Binder substitutions against L-fuculose-phosphate aldolase

The target is L-fuculose-phosphate aldolase from Alphaproteobacteria.

Target sequence: MSTYDDAHIRTEIVEICKKMADQGLVAGTEGNVSARADGGTVLMTPSGYNKGDITADMLLRLTPDGNVVEGDLAPTSEKWMHLEFYKQRPKSNGVAHGHPVYCTAFAAAHRDLPHNILPELVAVIGQIATVPYGRPSSAKLAEALAPYVLRHNVFLLENHGATAVGANVRDAFHRLQVAEAYAKTVWAAEALGGVKPMTMAQVADLPLPSFE

Starting minibinder: SNGGPISPEDQAEAAKLKAEFEELRDKLDATIIEKPKGATDEIYAKLRDILARSESVFKQLLAISEKYGDPPELVDVVMRTLVLIYYTKWQLAN

Modelled complex:
């Protein structure tokens, strides 16, 4: 069987979009989701729709060069960010982007999320990158991301939001969920006097994250 | 710091180790660009060398960091080196 079952991938994108909307990882028409598909193409959400309203037939198929080859709607204005991940990471098949409140707060404050606080974070996603500002809805965002793409799985985008990449759309979504829960935990810990980090030796003893 | 500033000797050693990390990062990126074209024994030998050197850099940076109470600027480089090690191990396994 092809690893790129088109009907399954479309269903998964729709399910994840709905979960992102239901869980507040996006608001309004924010956010965008994509998956690698057959023939080196990418299935991607359209611009201008609430993620809770996306259906399978609304998705666009794009070439790696950004040309729409299937679908009638306009693709997300952030298509170049998604395509950059697939260009650099041949084993990654899903990308999820939203504006999760706590992750976005750290991104807006230009504050890194510390890596060494929770073992589960290390094992699931590794170090979260804080990416310098690149204008949203432009190739400049993809350019700002490019140096970070290979060695991170979650990306805080300064003054913008957060993106996760994974082995598939569900994995990318789970990584975004974990990052948001972690950001909320770090934020809440400030009321208790701040986080008390693990030693670097303790961190080095943890399981490796996947970079699929 | 461990109650005091980083000694000039340890500052110089940390700077040398940071420069070596940057060299290893660049070498890793160059090696990974070639890997999809057909992983060869030479590519995997380069990855193993990068891993061994990165582990050595990590251990030395960690020792300096711990000596001074894990100051933020050293913790940052230690973490970046650990990420490099994790990614290199993943590349060797996959």

Nothing here has been measured: all structures and effects on binding are computed predictions.

What does Lys89Ile do in the binder's third helix? The starting design is the template, the best design so far, but its placement on the target is too uncertain to assign contacts to Lys89.

Prediction: The substitution is tolerated, ranking about the same. Placement stays uncertain, and the template is kept.

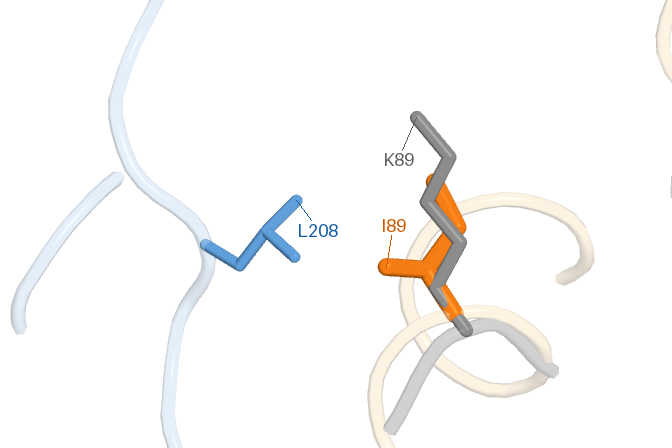
Lys89Ile beside target Leu208, with the old side chain gray, the new one orange and the target blue. Dashes in these pictures mark polar contacts in a single prediction; the description keeps to bonds found in a majority of the models.

What if neighboring Trp90, also without reliable contacts, loses its rings through Trp90Ala?

Prediction: The variant ranks lower. The large aromatic side chain may matter, but there is no dependable arrangement to show why.

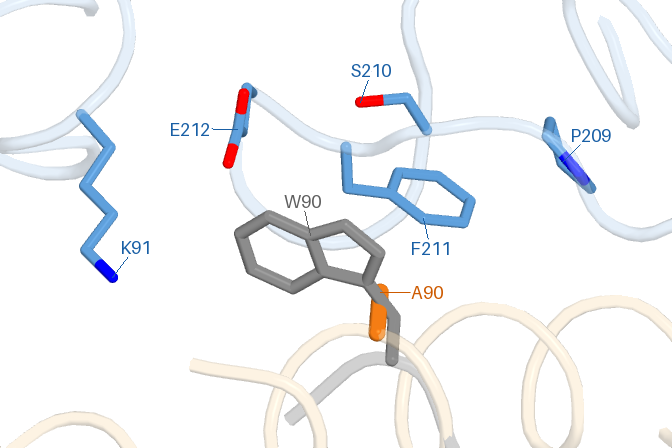
Trp90Ala with target Lys91, Ser210, Phe211 and Glu212.

How does Tyr86Ser fare, putting a small polar residue one helical turn earlier, where the tyrosine's partners are equally unclear?

Prediction: Predicted binding is essentially unchanged, and the template stays. Ser86 only grazes target Leu208, Pro209 and Phe211, perhaps too lightly to help.

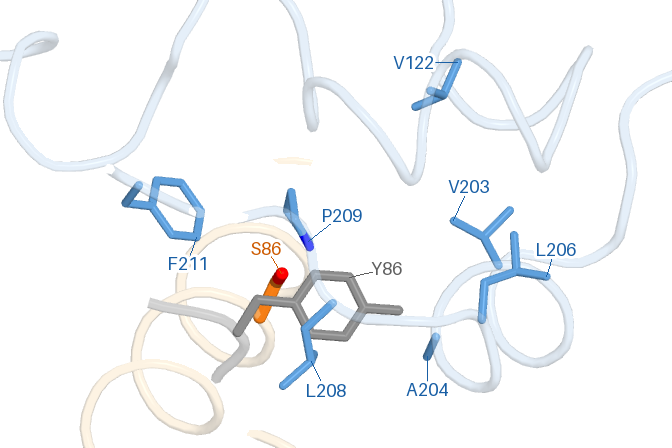
Tyr86Ser with target residues including Leu208, Pro209 and Phe211.

What follows from Trp90Arg, which trades the still unplaced tryptophan for a long, positively charged side chain?

Prediction: This design is predicted to bind worse. Its placement is unresolved, but length alone seems no replacement for the rings.

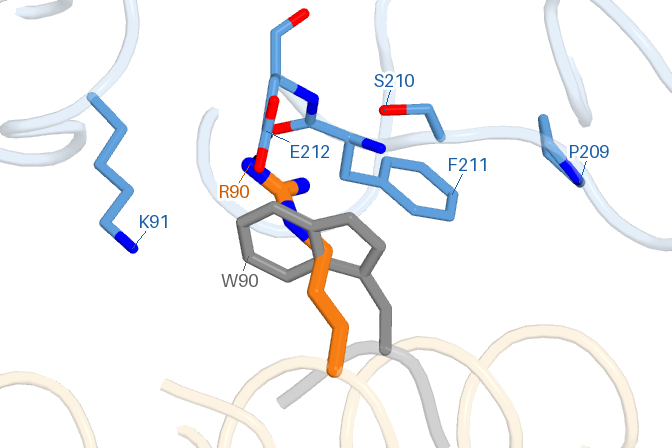
Trp90Arg with target Lys91 and the Pro209 to Glu212 stretch.

Back at binder Lys89, whose partners remain unknown, what does Lys89Pro do?

Prediction: It ranks lower, again without a trustworthy placement. Since isoleucine is tolerated here, proline's tendency to disrupt helices is a likelier cause than the lost charge.

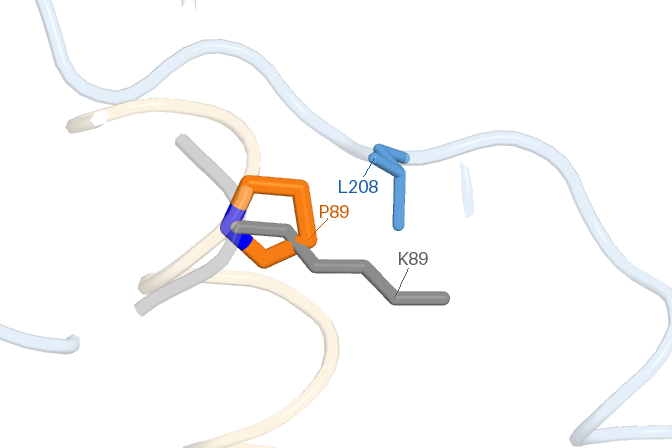
Lys89Pro beside target Leu208.

How does Trp90Ile compare, offering a branched hydrophobic side chain where the tryptophan has no established contacts?

Prediction: Predicted binding is reduced, and the interface remains uncertain. Alongside alanine and arginine, this suggests a preference for tryptophan's broad, flat surface.

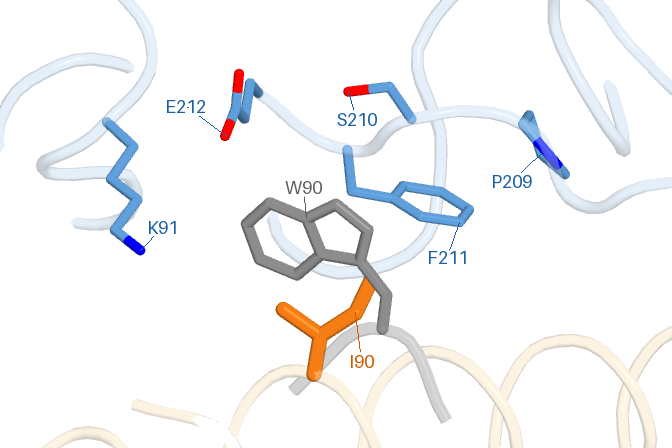
Trp90Ile with target Lys91, Ser210, Phe211 and Glu212.

What happens when Tyr86Ala cuts the binder's unplaced tyrosine down to a methyl group?

Prediction: The design ranks higher and becomes the template. Ala86 rests against Leu208 and Phe211 in a target loop. Serine brought no such gain, so this hydrophobic patch probably favors a residue both small and nonpolar.

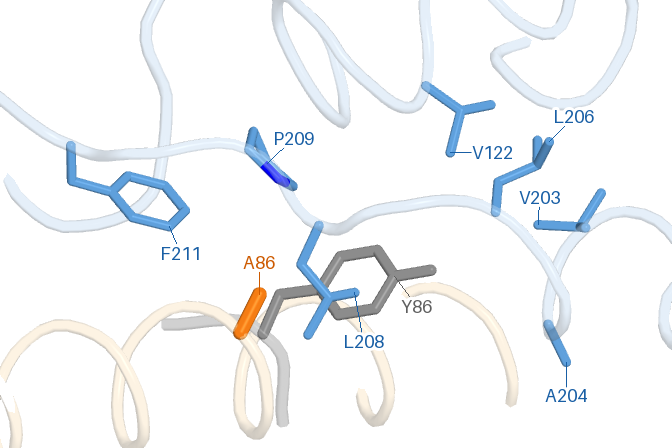
Tyr86Ala with target residues including Leu208, Pro209 and Phe211.

Next door, binder Tyr87 now lies against target Leu150, Arg151 and Phe211. What does Tyr87Arg do?

Prediction: Predicted binding is greatly improved, and the substitution joins the template. Arg87 keeps those partners and hydrogen-bonds to the Leu150 backbone. In the binder's first helix, Asp26 gains a salt bridge to target Arg151, while Arg25 and Asp29 meet Arg151 and Leu150, respectively. These gains plausibly outweigh the like charges of Arg87 and Arg151 and lost contacts with target Val203 and Lys91.

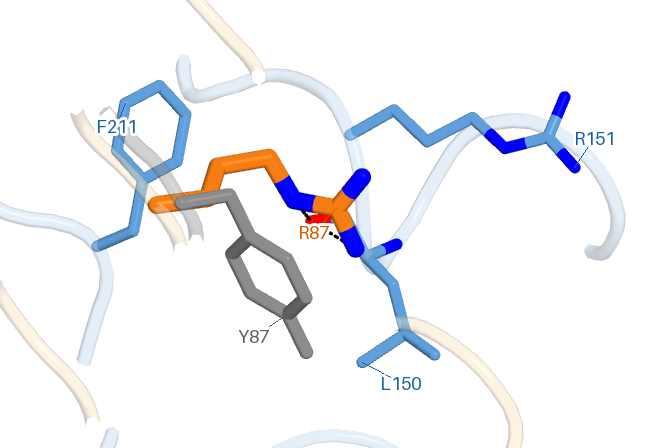
Tyr87Arg with target Leu150, Arg151 and Phe211.

Earlier in the third helix, Val78 touches target Met200. What comes of lengthening it with Val78Leu?

Prediction: This step ranks higher and is carried forward. Leu78 still touches Met200, while binder Met79 loses contact with target Val122, Gly126 and Gln127. The contacts do not explain the gain; leucine's greater preference for helices may contribute.

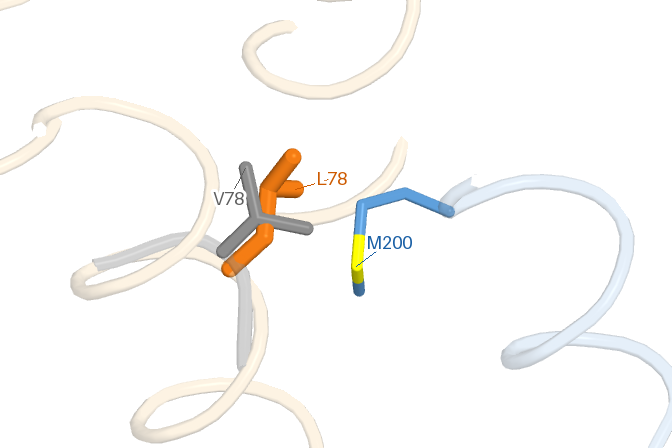
Val78Leu beside target Met200.

Val75, in the same helix, also leans on target Met200. How does the larger, aromatic side chain of Val75Phe fare?

Prediction: The substitution is predicted to be damaging. Phe75 meets target Pro197 instead, and binder Asp70 loses its contact with Met200, including a hydrogen bond to that residue's backbone. The ring may be too bulky to preserve this arrangement.

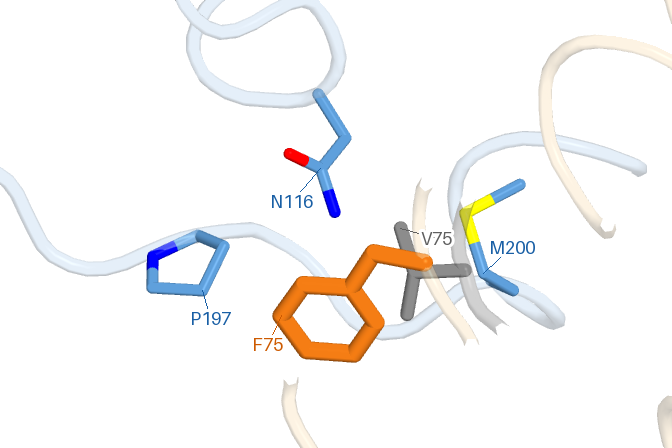
Val75Phe with target Asn116, Pro197 and Met200.

Binder Arg87 hydrogen-bonds to the backbone of target Leu150 and also touches Arg151 and Phe211. What if Arg87Ser shortens it and removes its charge?

Prediction: The variant ranks far lower. Ser87 reaches only Phe211, and binder Asp26 loses its salt bridge. Serine appears too short to span this site, whatever repulsion it relieves.

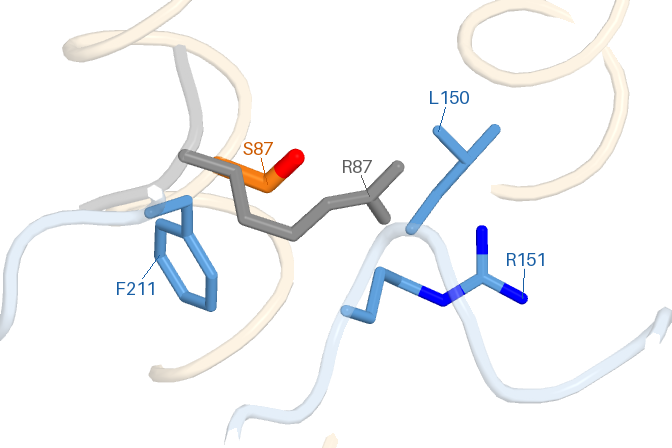
Arg87Ser with target Leu150, Arg151 and Phe211.

What does the same exchange do as Arg80Ser, where the third-helix arginine just brushes target Gln127?

Prediction: It is predicted to be advantageous and enters the template. Ser80 hydrogen-bonds to Gln127, which also gains contact with binder Met79 and Val83. A short polar residue probably lets the helix settle against this target loop.

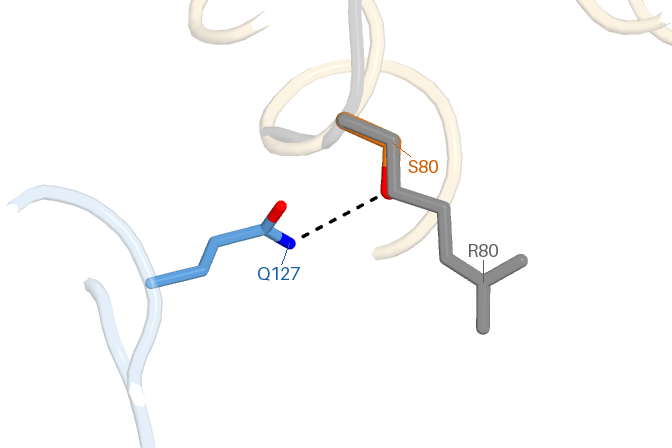
Arg80Ser beside target Gln127.

One turn along, binder Val83 contacts target Gln127 and Phe211. What is the effect of a negative charge from Val83Glu?

Prediction: Predicted binding is reduced. Glu83 retains both partners, adds target Gly126 and hydrogen-bonds to the Gln127 backbone, but binder Leu82 and Ala86 lose target Val203 and Phe211, respectively. Partly burying a carboxylate may cost more than the bond returns.

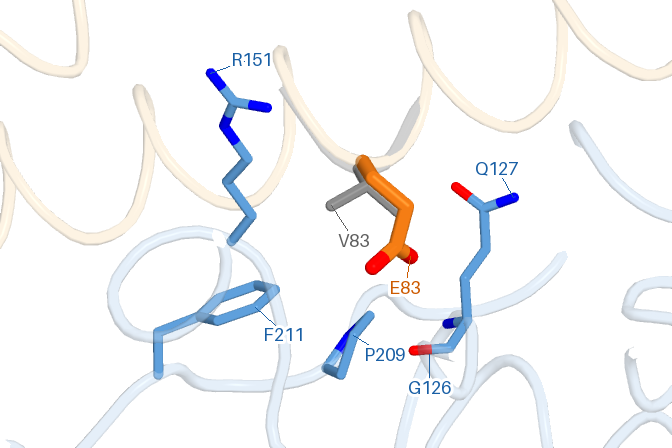
Val83Glu with target residues including Gly126, Gln127 and Phe211.

Met79, on the binder's third helix, sits against target His115, Gln127 and Met200. How does Met79Tyr compare?

Prediction: It ranks lower. Tyr79 trades Met200 for target Gly126 and hydrogen-bonds to the Gln127 backbone, while the binder's Ser80 hydrogen bond and Asp26 salt bridge disappear. The rigid ring likely shifts an interface that flexible methionine accommodates.

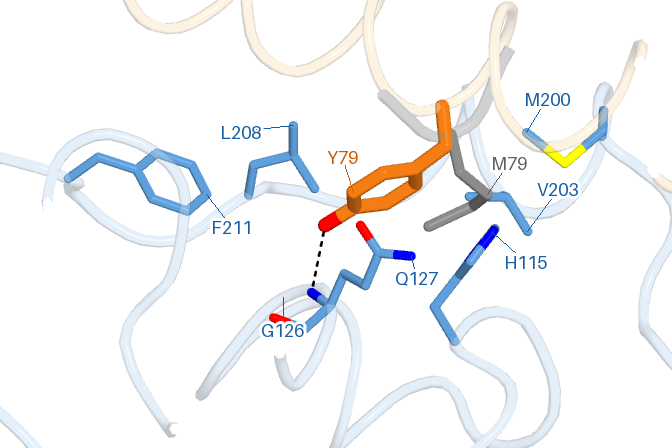
Met79Tyr with target residues including His115, Gly126, Gln127 and Met200.

Binder Ala86 nestles against target Leu208 and Phe211. What does adding a hydroxyl through Ala86Ser do?

Prediction: The design is predicted to bind worse, although Ser86 keeps both contacts and hydrogen-bonds to the backbone of target Pro209. Stripping water from a hydroxyl in this nonpolar spot may be too costly.

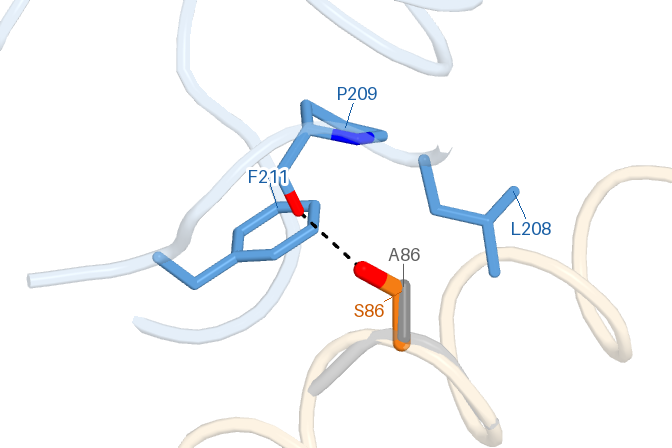
Ala86Ser with target Leu208, Pro209 and Phe211.

What if Arg87Tyr restores the starting residue, replacing the arginine that bonds to target Leu150 and touches Arg151 and Phe211?

Prediction: This step ranks lower. Tyr87 touches the same residues, but the backbone hydrogen bond and binder Asp26's salt bridge are gone. A new hydrogen bond from binder Trp90 to target Glu212 apparently cannot compensate.

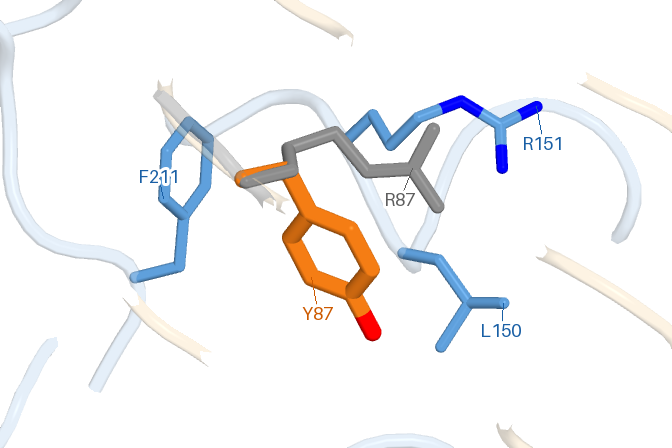
Arg87Tyr with target Leu150, Arg151 and Phe211.

How does Val83Asn fare, placing a neutral amide where the binder's valine meets target Gln127 and Phe211?

Prediction: Predicted binding is about unchanged, so the template keeps valine. Asn83 gives up Phe211 but hydrogen-bonds to the backbones of target Gln127 and Arg151. Those bonds may offset lost packing, suggesting that glutamate's drawback is its charge or length rather than polarity itself.

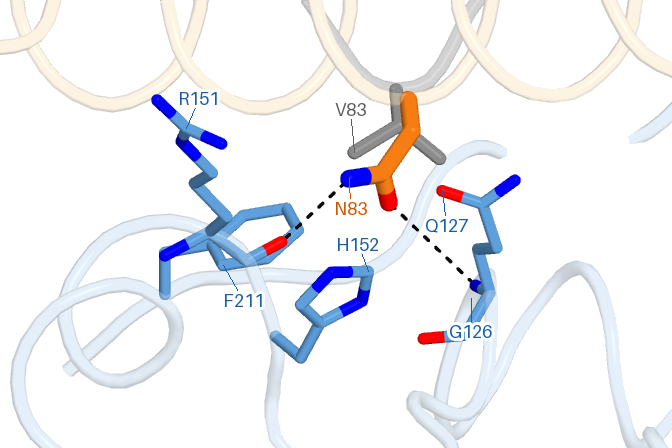
Val83Asn with target residues including Gln127, Arg151 and Phe211.

The best design overall carries Val78Leu, Arg80Ser, Tyr86Ala and Tyr87Arg. It ranks far higher than the start, and its interface is modelled with confidence.

Final sequence: SNGGPISPEDQAEAAKLKAEFEELRDKLDATIIEKPKGATDEIYAKLRDILARSESVFKQLLAISEKYGDPPELVDVLMSTLVLIARTKWQLAN

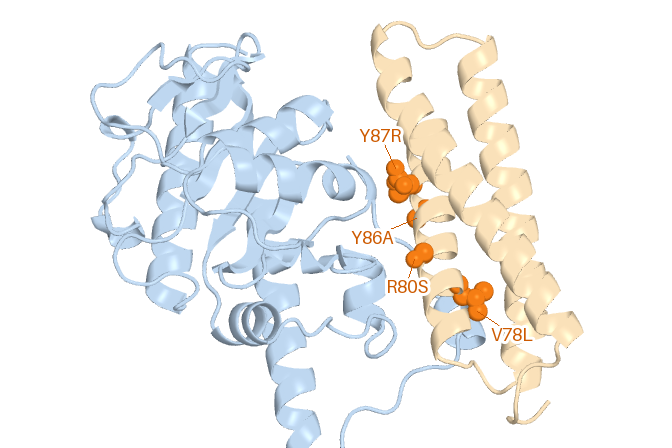
The final complex, with the target pale blue, the binder pale orange and side chains that differ from the start as orange spheres.

The predictions favor an interface carried mainly by the binder's third helix. Around target Met200, they prefer moderately sized hydrophobic residues: Val75, Leu78 and flexible Met79. Beside target Gln127, they favor a short hydrogen-bonding residue at binder position 80 and an uncharged one, valine or asparagine, at 83.

Farther along, small nonpolar Ala86 suits target Leu208 and Phe211. Binder Arg87 reaches the backbone of target Leu150, while first-helix Asp26 and Asp29 form salt bridges with target Arg151. Binder Trp90 is worth keeping, and in the final model it lies against target Lys91, Ser210, Phe211 and Glu212.

In the binder, the predictions disfavor aromatic bulk at 75, 79 and 86, glutamate at 83, serine at 86 or 87, tyrosine at 87 and proline at 89. They also caution against judging a substitution by a new hydrogen bond alone, without checking its surroundings and the contacts lost elsewhere.